The target is a macro domain protein from an unclassified Caudoviricetes virus.

Target sequence: MPVVRIEGDMFMDRQAHAYINTVNLQGVTGCGIAEIMKRKFKYACQEYRDACHNGDITLGKVFYTHSYATGNPQTIVHFPTKQAWRNPSQIAWIEAGLISLRAWLLRCEDGYILAMPLLGCKNGQLDRKDVDPLIDKYLGDISHVEVRLYHLV

Starting binder sequence: FVEVSEEDKRIFREFLRASERGRSRKYLPEFERMMERLLKRIRREQGVDKPDEELLDDLFYWLKKNFR

Backbone model:
């Protein structure tokens, strides 16, 4: 299915089976959406931080955790976009992560719904014109999965 | 936190493994019934005054820590 671009808050999407959390390798929580994610999905984010300290988080590989915080079991997929929390993202890291995410989505059951934000374009300072085509390239043709790309106006 | 039978451990592990593959739908009804049984036992035995969502999140994390 083509990527569905939605204006709004992805945390209001109770139909999604999984949410993307964009992360760094240090386990440091930035401001804004990252603080909301940490507060809402406290255990999933704690597992991510523990994995950072154990050296299990690498650029180019997504990290899966589980949460019941919404009253339903959901997957929180941690997508590394930065090495250090203050450093910008690199497009190669986004592409490698998308390849990893695609491989997982191809294995998912029919009717699987993923909700995600833009990758690396805010704190990571990447240009949307370079990231949007990669999202479409790797996620835009998975017929049994609905990918919902959320943005705030 | 709560006593967990061998059958409940099997149900939990099967669901968790399937969920890691994005394929948990088949196992969800049995897993949800297990979670509800454990939730009711916790409330009955411990008198917990939390919303169901919070208690379920605590329980699921505890199961992952102890019976993965």
């Amino acid at each position: 299915m083509p990527v569905v671009r939605i204006e709004g808050d992805m945390f209001m999407d109770r139909q999604a089976h999984a949410y993307i959390n964009t992360v760094n390798l240090q386990g440091v929580t930035g401001c804004g959406i990252a603080e909301i994610m940490k507060r809402k999905f406290k255990y999933a984010c704690q597992e991510y931080r523990d994995a950072c300290h154990n050296g299990d988080i690498t650029l180019g590989k997504v990290f899966y955790t589980h949460s019941y915080a919404t009253g339903n079991p959901q997957t929180i997929v941690h997508f590394p976009t930065k090495q250090a929390w203050r450093n910008p993202s690199q497009i190669a890291w986004i592409e490698a992560g998308l390849i990893s995410l695609r491989a997982w989505l191809l294995r998912c059951e029919d009717g699987y719904i993923l909700a995600m934000p833009l990758l690396g374009c805010k704190n990571g300072q990447l240009d949307r014109k370079d990231v949007d085509p990669l999202i479409d390239k790797y996620l835009g043709d998975i017929s049994h999965v609905e990918v919902r790309l959320y943005h705030l106006v | 936190f709560v006593e967990v039978s061998e059958e409940d451990k099997r149900i939990f592990r099967e669901f968790l493994r399937a969920s890691e593959r994005g394929r948990s739908r088949k196992y969800l009804p049995e897993f949800e019934r297990m979670m509800e049984r454990l939730l009711k036992r916790i409330r009955r035995e411990q008198g917990v005054d939390k919303p169901d969502e919070e208690l379920l999140d605590d329980l699921f994390y505890w199961l992952k820590k102890n019976f993965r």

All the structures and outcomes here come from computation, and none has been measured in the lab.

Does the M35L+D57E variant still hold onto the target as well as before? In the starting binder, our first template, Met35 rests against the target's Tyr68. Asp57 lies against target Tyr43, Tyr68 and Ala69, hydrogen-bonding to the backbone of the last two.

No, it is predicted to hold on far less well. Both new residues keep those contacts, and Glu57 adds a hydrogen bond to target Ser67, though the binder's Ser24 loses its backbone bond to target Glu109. Perhaps the longer acid or the branched leucine shifts how the binder sits. The template stays.

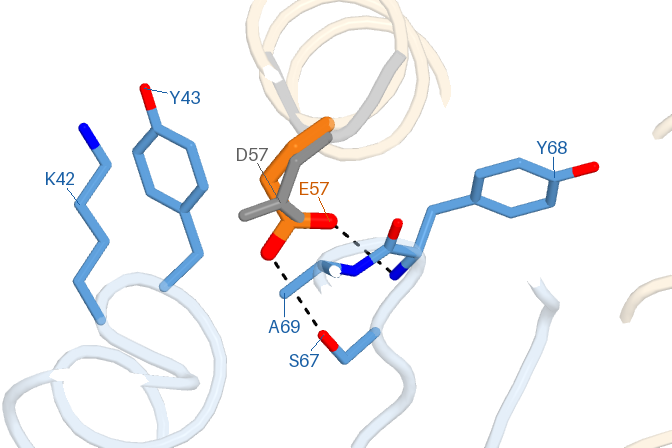
D57E beside target Tyr43, Ser67, Tyr68 and Ala69, with the old side chain in gray, the new one in orange and the target's residues in blue. In every panel, a dashed line is a polar contact in that particular model; the description keeps to bonds found in a majority of the models.

Does D57S+R68M compromise binding? This design again replaces Asp57, along with the binder's last residue, Arg68, which forms a salt bridge with target Glu47.

Yes, predicted binding is compromised. Ser57 only grazes the target, and Met68 makes no lasting contact. Serine is probably too short to replace aspartate's backbone bonds, but the salt bridge disappears at the same time. Neither edit is kept.

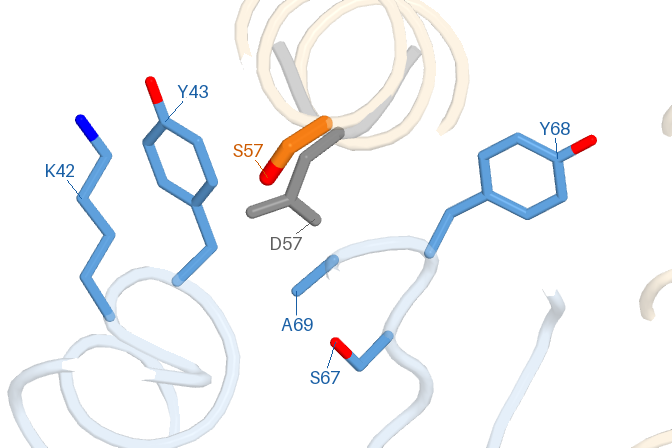
D57S with target Tyr43, Ser67, Tyr68 and Ala69.

Is binding impaired by D57W+Y61V? Asp57 and Tyr61 sit a turn apart on the binder's third helix. Both touch target Tyr43, and Tyr61 also meets Glu47.

Yes, severely, according to the prediction. The binder can't be placed reliably, so there are no new contacts to read. Tryptophan may be too bulky for aspartate's spot, and valine too small to cover for tyrosine. Both are dropped.

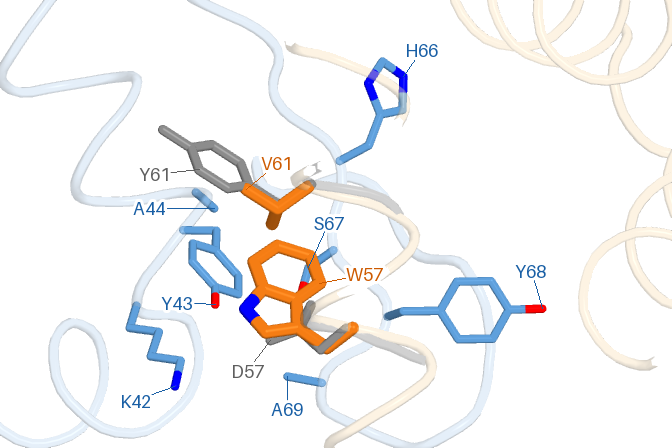
D57W+Y61V laid onto the earlier design's pose, near target Tyr43, His66, Ser67, Tyr68 and Ala69.

Does E53L make the binder–target association less stable? Glu53, in the third helix, leans on Thr70 and Gly71 in a target loop.

No, computed stability is about the same. Leu53 settles against target Ala69 and Thr70, while the binder's Arg68 loses its salt bridge. Position 53 seems not to need a charge, but with no gain the template stands.

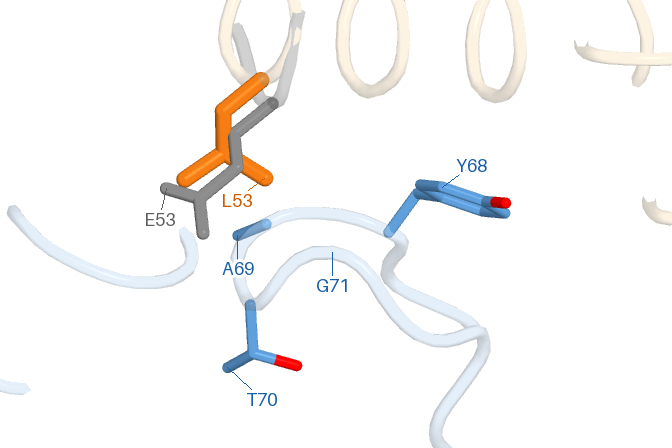
E53L beside target Tyr68, Ala69, Thr70 and Gly71.

Does the L28I variant grip the target as well as the template does? Leu28, in the binder's second helix, touches the ring of target Pro73.

No, its predicted grip is weaker. Ile28 fails to stay in touch with the target. Isoleucine branches closer to the backbone than leucine does, which probably leaves its bulk in the wrong place to meet the proline. Leu28 stays.

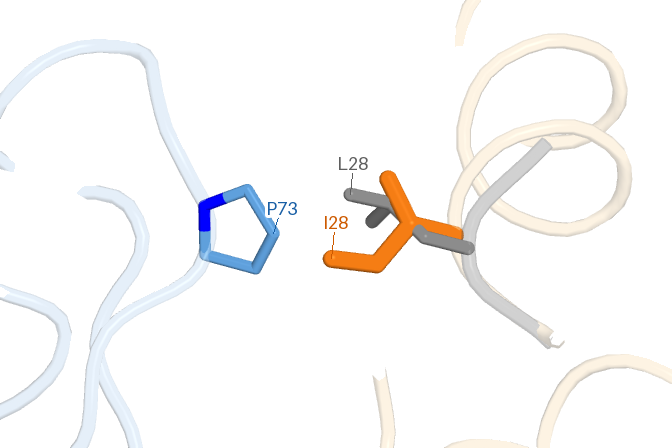
L28I next to target Pro73.

Will R25K compromise binding? Arg25, early in the second helix, lies along target Glu109, bonds to it through its own backbone, and hydrogen-bonds to the backbone of Asp110.

No, binding is predicted to stay intact. Lys25 retains only the backbone bond to Glu109, which suggests that arginine's extra contacts are dispensable. The template is unchanged.

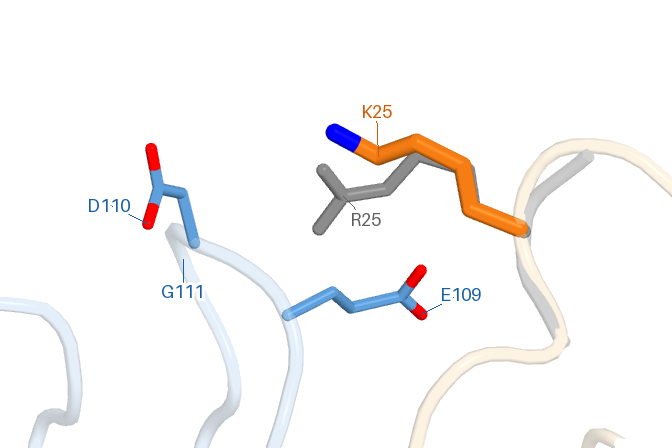
R25K with target Glu109, Asp110 and Gly111.

Is binding impaired by L28F? This time the leucine touching target Pro73 becomes an aromatic residue.

Yes, modelled binding is impaired. Phe28 still reaches the proline, but the binder's Ser24 loses its backbone bond to target Glu109. The larger ring may nudge the start of the helix away. Taken with L28I, this suggests that shape matters here as well as hydrophobicity, and leucine remains.

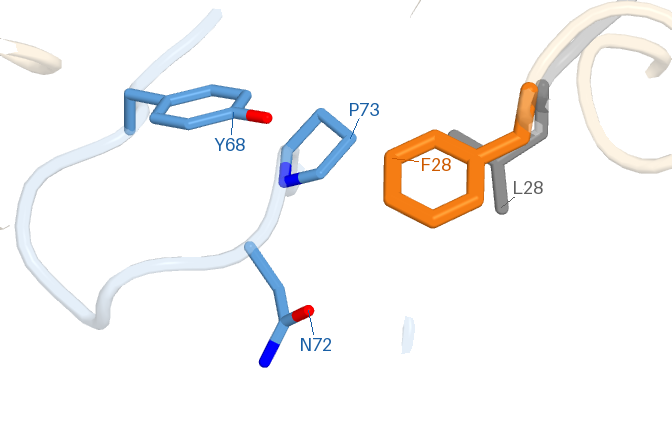
L28F near target Tyr68, Asn72 and Pro73.

Does F1M+E20D make the association less stable? The binder's Phe1 has no persistent contact with the target. Glu20, in the first helix, rests on target His66 and bonds to Trp104 through its backbone.

No, the association is predicted to become more stable. Met1 also stays clear, while Asp20 keeps the Trp104 bond and now hydrogen-bonds to His66. The shorter acid may position its carboxylate better, although the two edits aren't tested separately. This design becomes the template.

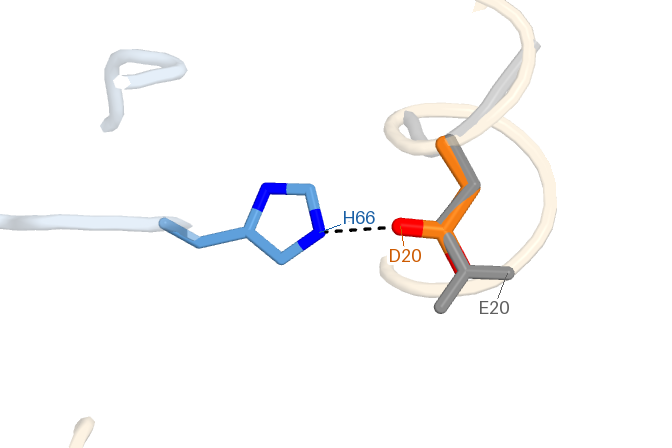
E20D beside target His66.

Does the L56K variant hold on as well as this new template? Leu56, in the third helix, is one of the binder residues surrounding target Tyr68.

Yes, just as well in the model. Lys56 still touches the tyrosine, and the binder's Glu32 gains a hydrogen bond to it. Lysine's hydrocarbon stem can probably stand in for leucine. The edit isn't carried forward.

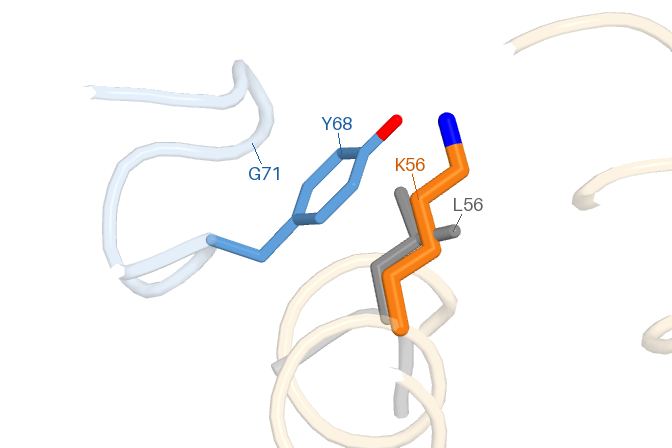
L56K with target Tyr68 and Gly71.

Does R21K+R68A compromise binding? The binder's Arg21 only brushes target Trp104, Arg107 and Cys108, whereas Arg68 has its salt bridge with target Glu47.

No, computed binding is intact. Lys21 is just as peripheral, and Ala68 gives up the bridge. Elsewhere, binder Asp58 gains a salt bridge to target Lys42, and binder Lys64 trades its bond to the backbone of target His66 for a packing contact. Arg68 looks expendable, which points toward D57S as the likelier cause of the loss with D57S+R68M. The template stays.

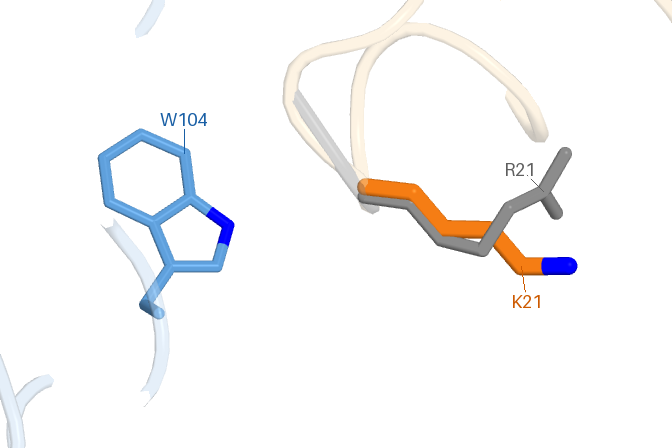
R21K near target Trp104.

Is binding impaired by E32K? Glu32, in the second helix, hovers near target Tyr68, Asn72 and Pro73 while hardly engaging them.

Not at all; predicted binding is enhanced. Lys32 forms a hydrogen bond to Asn72. Its long, flexible side chain ends in a hydrogen-bond donor, which plausibly suits the asparagine's oxygen. E32K joins the template.

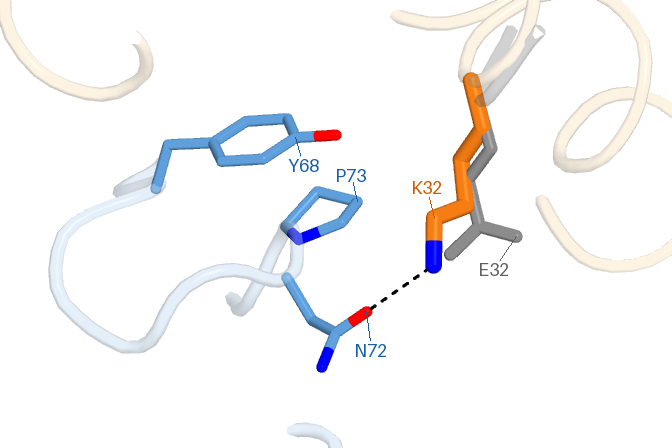
E32K beside target Tyr68, Asn72 and Pro73.

Does F60L destabilize the association? Phe60, in the third helix, lies across target His66, Ser67 and Tyr68.

No, predicted stability is about the same. Leu60 covers the same stretch, so an aromatic ring seems unnecessary. Around target His66, binder Ser19 loses its hydrogen bond, and binder Lys64 switches from the histidine's backbone to its side chain. Phe60 is retained.

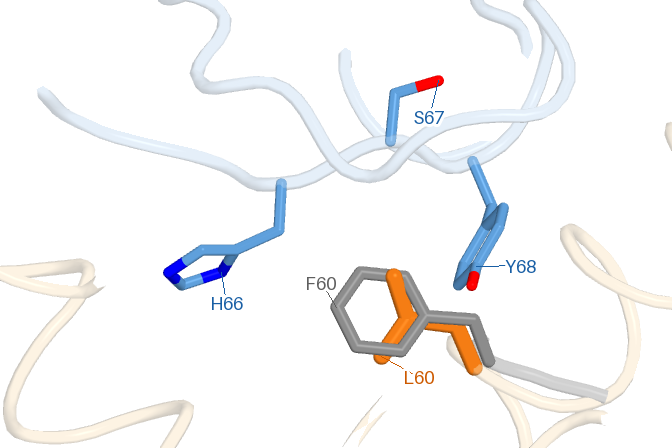
F60L against target His66, Ser67 and Tyr68.

Does the R25K+E53M variant still hold on as well as before? In the template, Arg25 engages target Glu109 and Asp110, and Glu53 touches target Thr70 and Gly71.

Yes, it is expected to hold just as well. Lys25 again keeps only the backbone bond to Glu109, and Met53 takes over glutamate's contacts. This fits the tolerance both positions showed earlier. Neither edit is adopted.

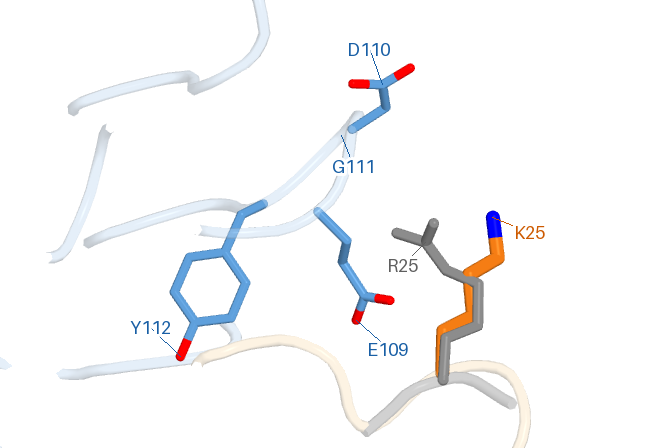
R25K with target Glu109, Asp110, Gly111 and Tyr112.

Will S19M compromise binding? Ser19, in the binder's first helix, hydrogen-bonds to target His66.

It doesn't; in the prediction it strengthens it. Met19 gives up that bond but nestles against His66, Pro73 and Gln74, probably filling space that serine leaves empty. Binder Arg23 also gains contact with target Cys108, while binder Phe31 and Glu53 slip off target Pro73 and Gly71, respectively. S19M is carried forward.

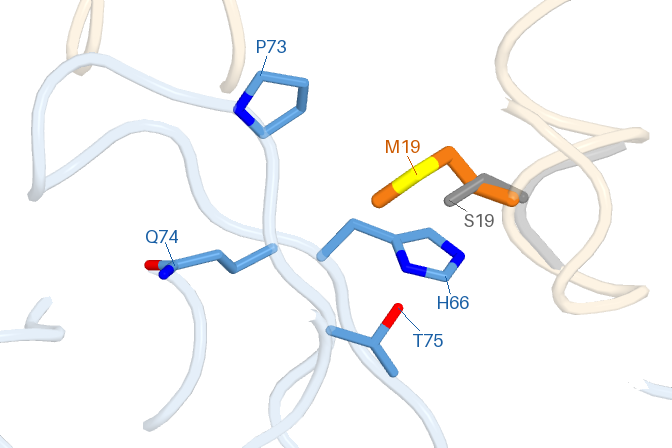
S19M among target His66, Pro73, Gln74 and Thr75.

Is binding impaired by D58E? In the current template, Asp58 of the third helix forms a salt bridge with target Lys42, and both touches and hydrogen-bonds to Tyr43.

No, modelled binding is preserved. Glu58 still touches Tyr43 but loses both polar links, while binder Phe31 and Glu53 recover the contacts they had just lost. Either those changes offset each other or the polar links contribute little. Asp58 stays.

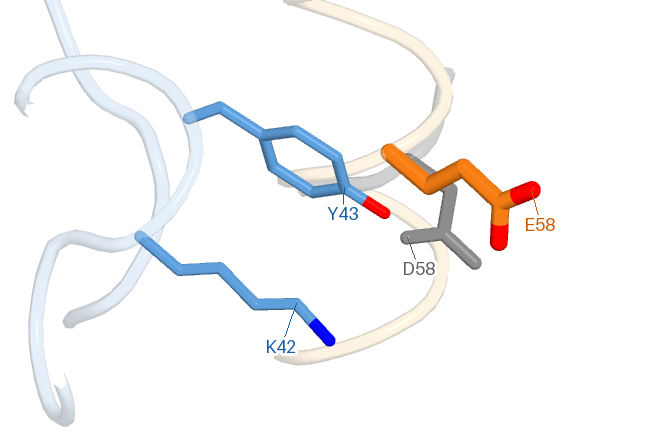
D58E beside target Lys42 and Tyr43.

Does F60I+K64F make the association less stable? Phe60 spans target His66 to Tyr68. A turn further along, Lys64 forms a salt bridge with target Glu47 and bonds to the backbone of His66.

Yes, the computed association is less stable. Ile60 reaches only Tyr68, and Phe64 merely rests against Glu47, whose salt bridge passes to the binder's Lys65. Reduced coverage at 60, lost polar bonds at 64, or both could be responsible. The template is kept.

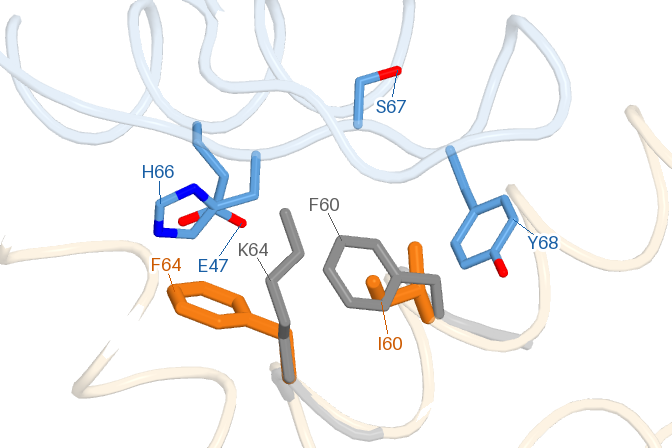
F60I+K64F with target Glu47, His66, Ser67 and Tyr68.

Does the E54L variant hold onto the target as well as the template? Glu54, in the third helix, makes only glancing contact with target Lys42.

Yes, just as well, by prediction. Leu54 doesn't engage the target, so this position probably lies outside the working interface. Nothing is carried forward.

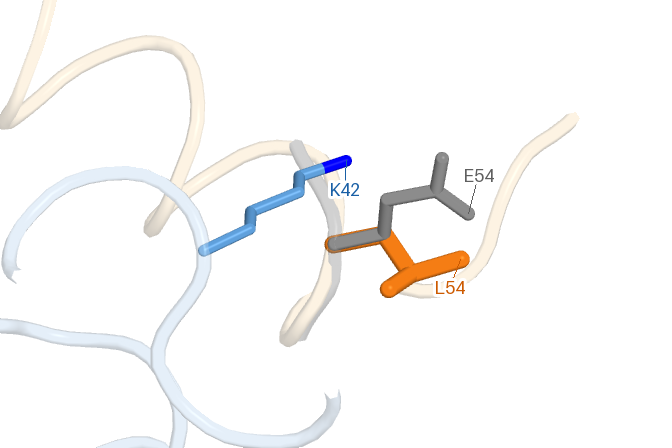
E54L near target Lys42.

Does D20Y+E53L compromise binding? Asp20 hydrogen-bonds to target His66 and, through its backbone, to Trp104. Glu53 now only skims the target loop from Tyr68 to Gly71.

It doesn't; predicted binding gets stronger. Tyr20 keeps the Trp104 bond and lays its ring against target Tyr64 and His66, while Leu53 meets Ala69 and Thr70. Binder Phe31 regains target Pro73, and binder Lys64 moves closer against target Glu47 and shifts its hydrogen bond to the His66 side chain. E53L alone was neutral in an earlier template, so the added aromatic contact is the likelier source of the gain, though D20Y isn't tested by itself. Both edits enter the template.

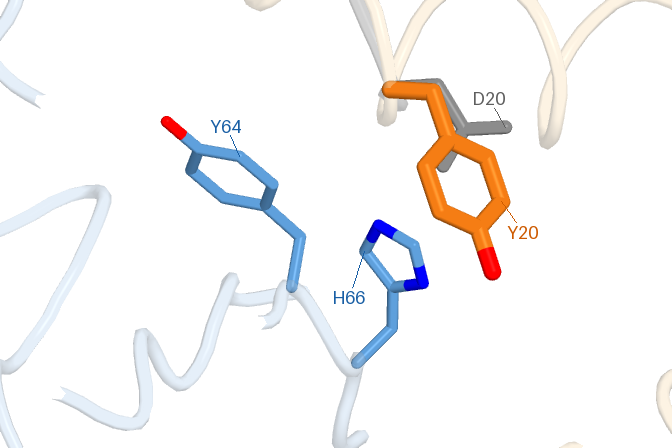
D20Y against target Tyr64 and His66.

Is binding impaired by M19Y+R25Y? Met19 sits against target His66, Pro73 and Gln74, and Arg25 bonds to target Glu109 and Asp110.

Yes, predicted binding is badly impaired. Tyr19 keeps methionine's contacts and adds hydrogen bonds to the backbone of target Gln74 and Thr75, but Tyr25 loses touch with the target, including the backbone bond that lysine preserved. The binder's Tyr20, Arg23 and Leu53 also lose their links to target Trp104, Cys108 and Ala69, respectively, despite some polar gains along the third helix. Either bulky ring could be prying the binder away from the Glu109 loop. Both edits are dropped.

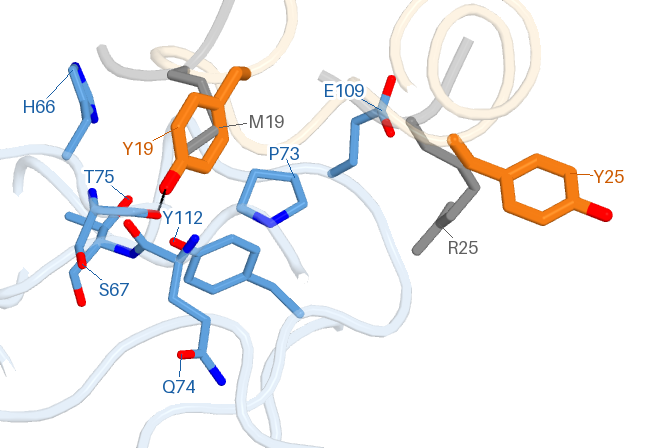
M19Y+R25Y with target His66, Pro73, Gln74, Thr75, Glu109 and Tyr112.

The best design overall is therefore the one made by D20Y+E53L, which differs from the start by F1M+S19M+E20Y+E32K+E53L. It is predicted to bind far better than the starting binder, with a confidently modelled interface.

Final binder sequence: MVEVSEEDKRIFREFLRAMYRGRSRKYLPEFKRMMERLLKRIRREQGVDKPDLELLDDLFYWLKKNFR

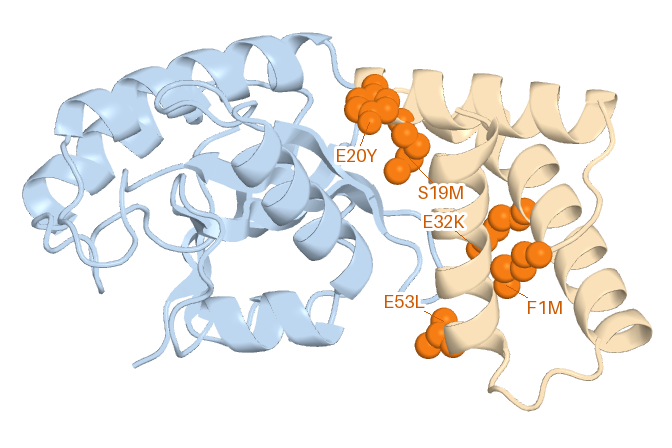
The whole final complex, with the target in pale blue, the binder in pale orange and the side chains that differ from the start as orange spheres.

So what does this target want? The predictions favor generous coverage of its surface around Tyr64, His66, Tyr68 and Pro73. On the binder, that means methionine at 19, tyrosine at 20, leucine at 28, and phenylalanine or leucine at 60, supported by Phe15, Leu16, Phe31 and Met35.

They also favor a few well-placed polar contacts: lysine at binder position 32 for target Asn72, aspartate at 57 for the target backbone around Ala69, and lysine at 64 for target Glu47 and His66. Binder residues 22 to 25 should stay close to the target's Glu109 loop, held largely by backbone bonds, with arginine or lysine at 25. The case for Tyr20, Asp57 and Lys64, and for Tyr61 against target Tyr43, rests on paired edits and is less certain. Binder positions 21, 53, 54, 56, 58 and 68 tolerate the replacements tried.

The predictions argue against isoleucine or phenylalanine at 28, replacing Asp57, and the pairs F60I+K64F and M19Y+R25Y. An extra hydrogen bond is no guarantee either: Glu57 and Tyr19 both add bonding, and both belong to designs predicted to bind far worse.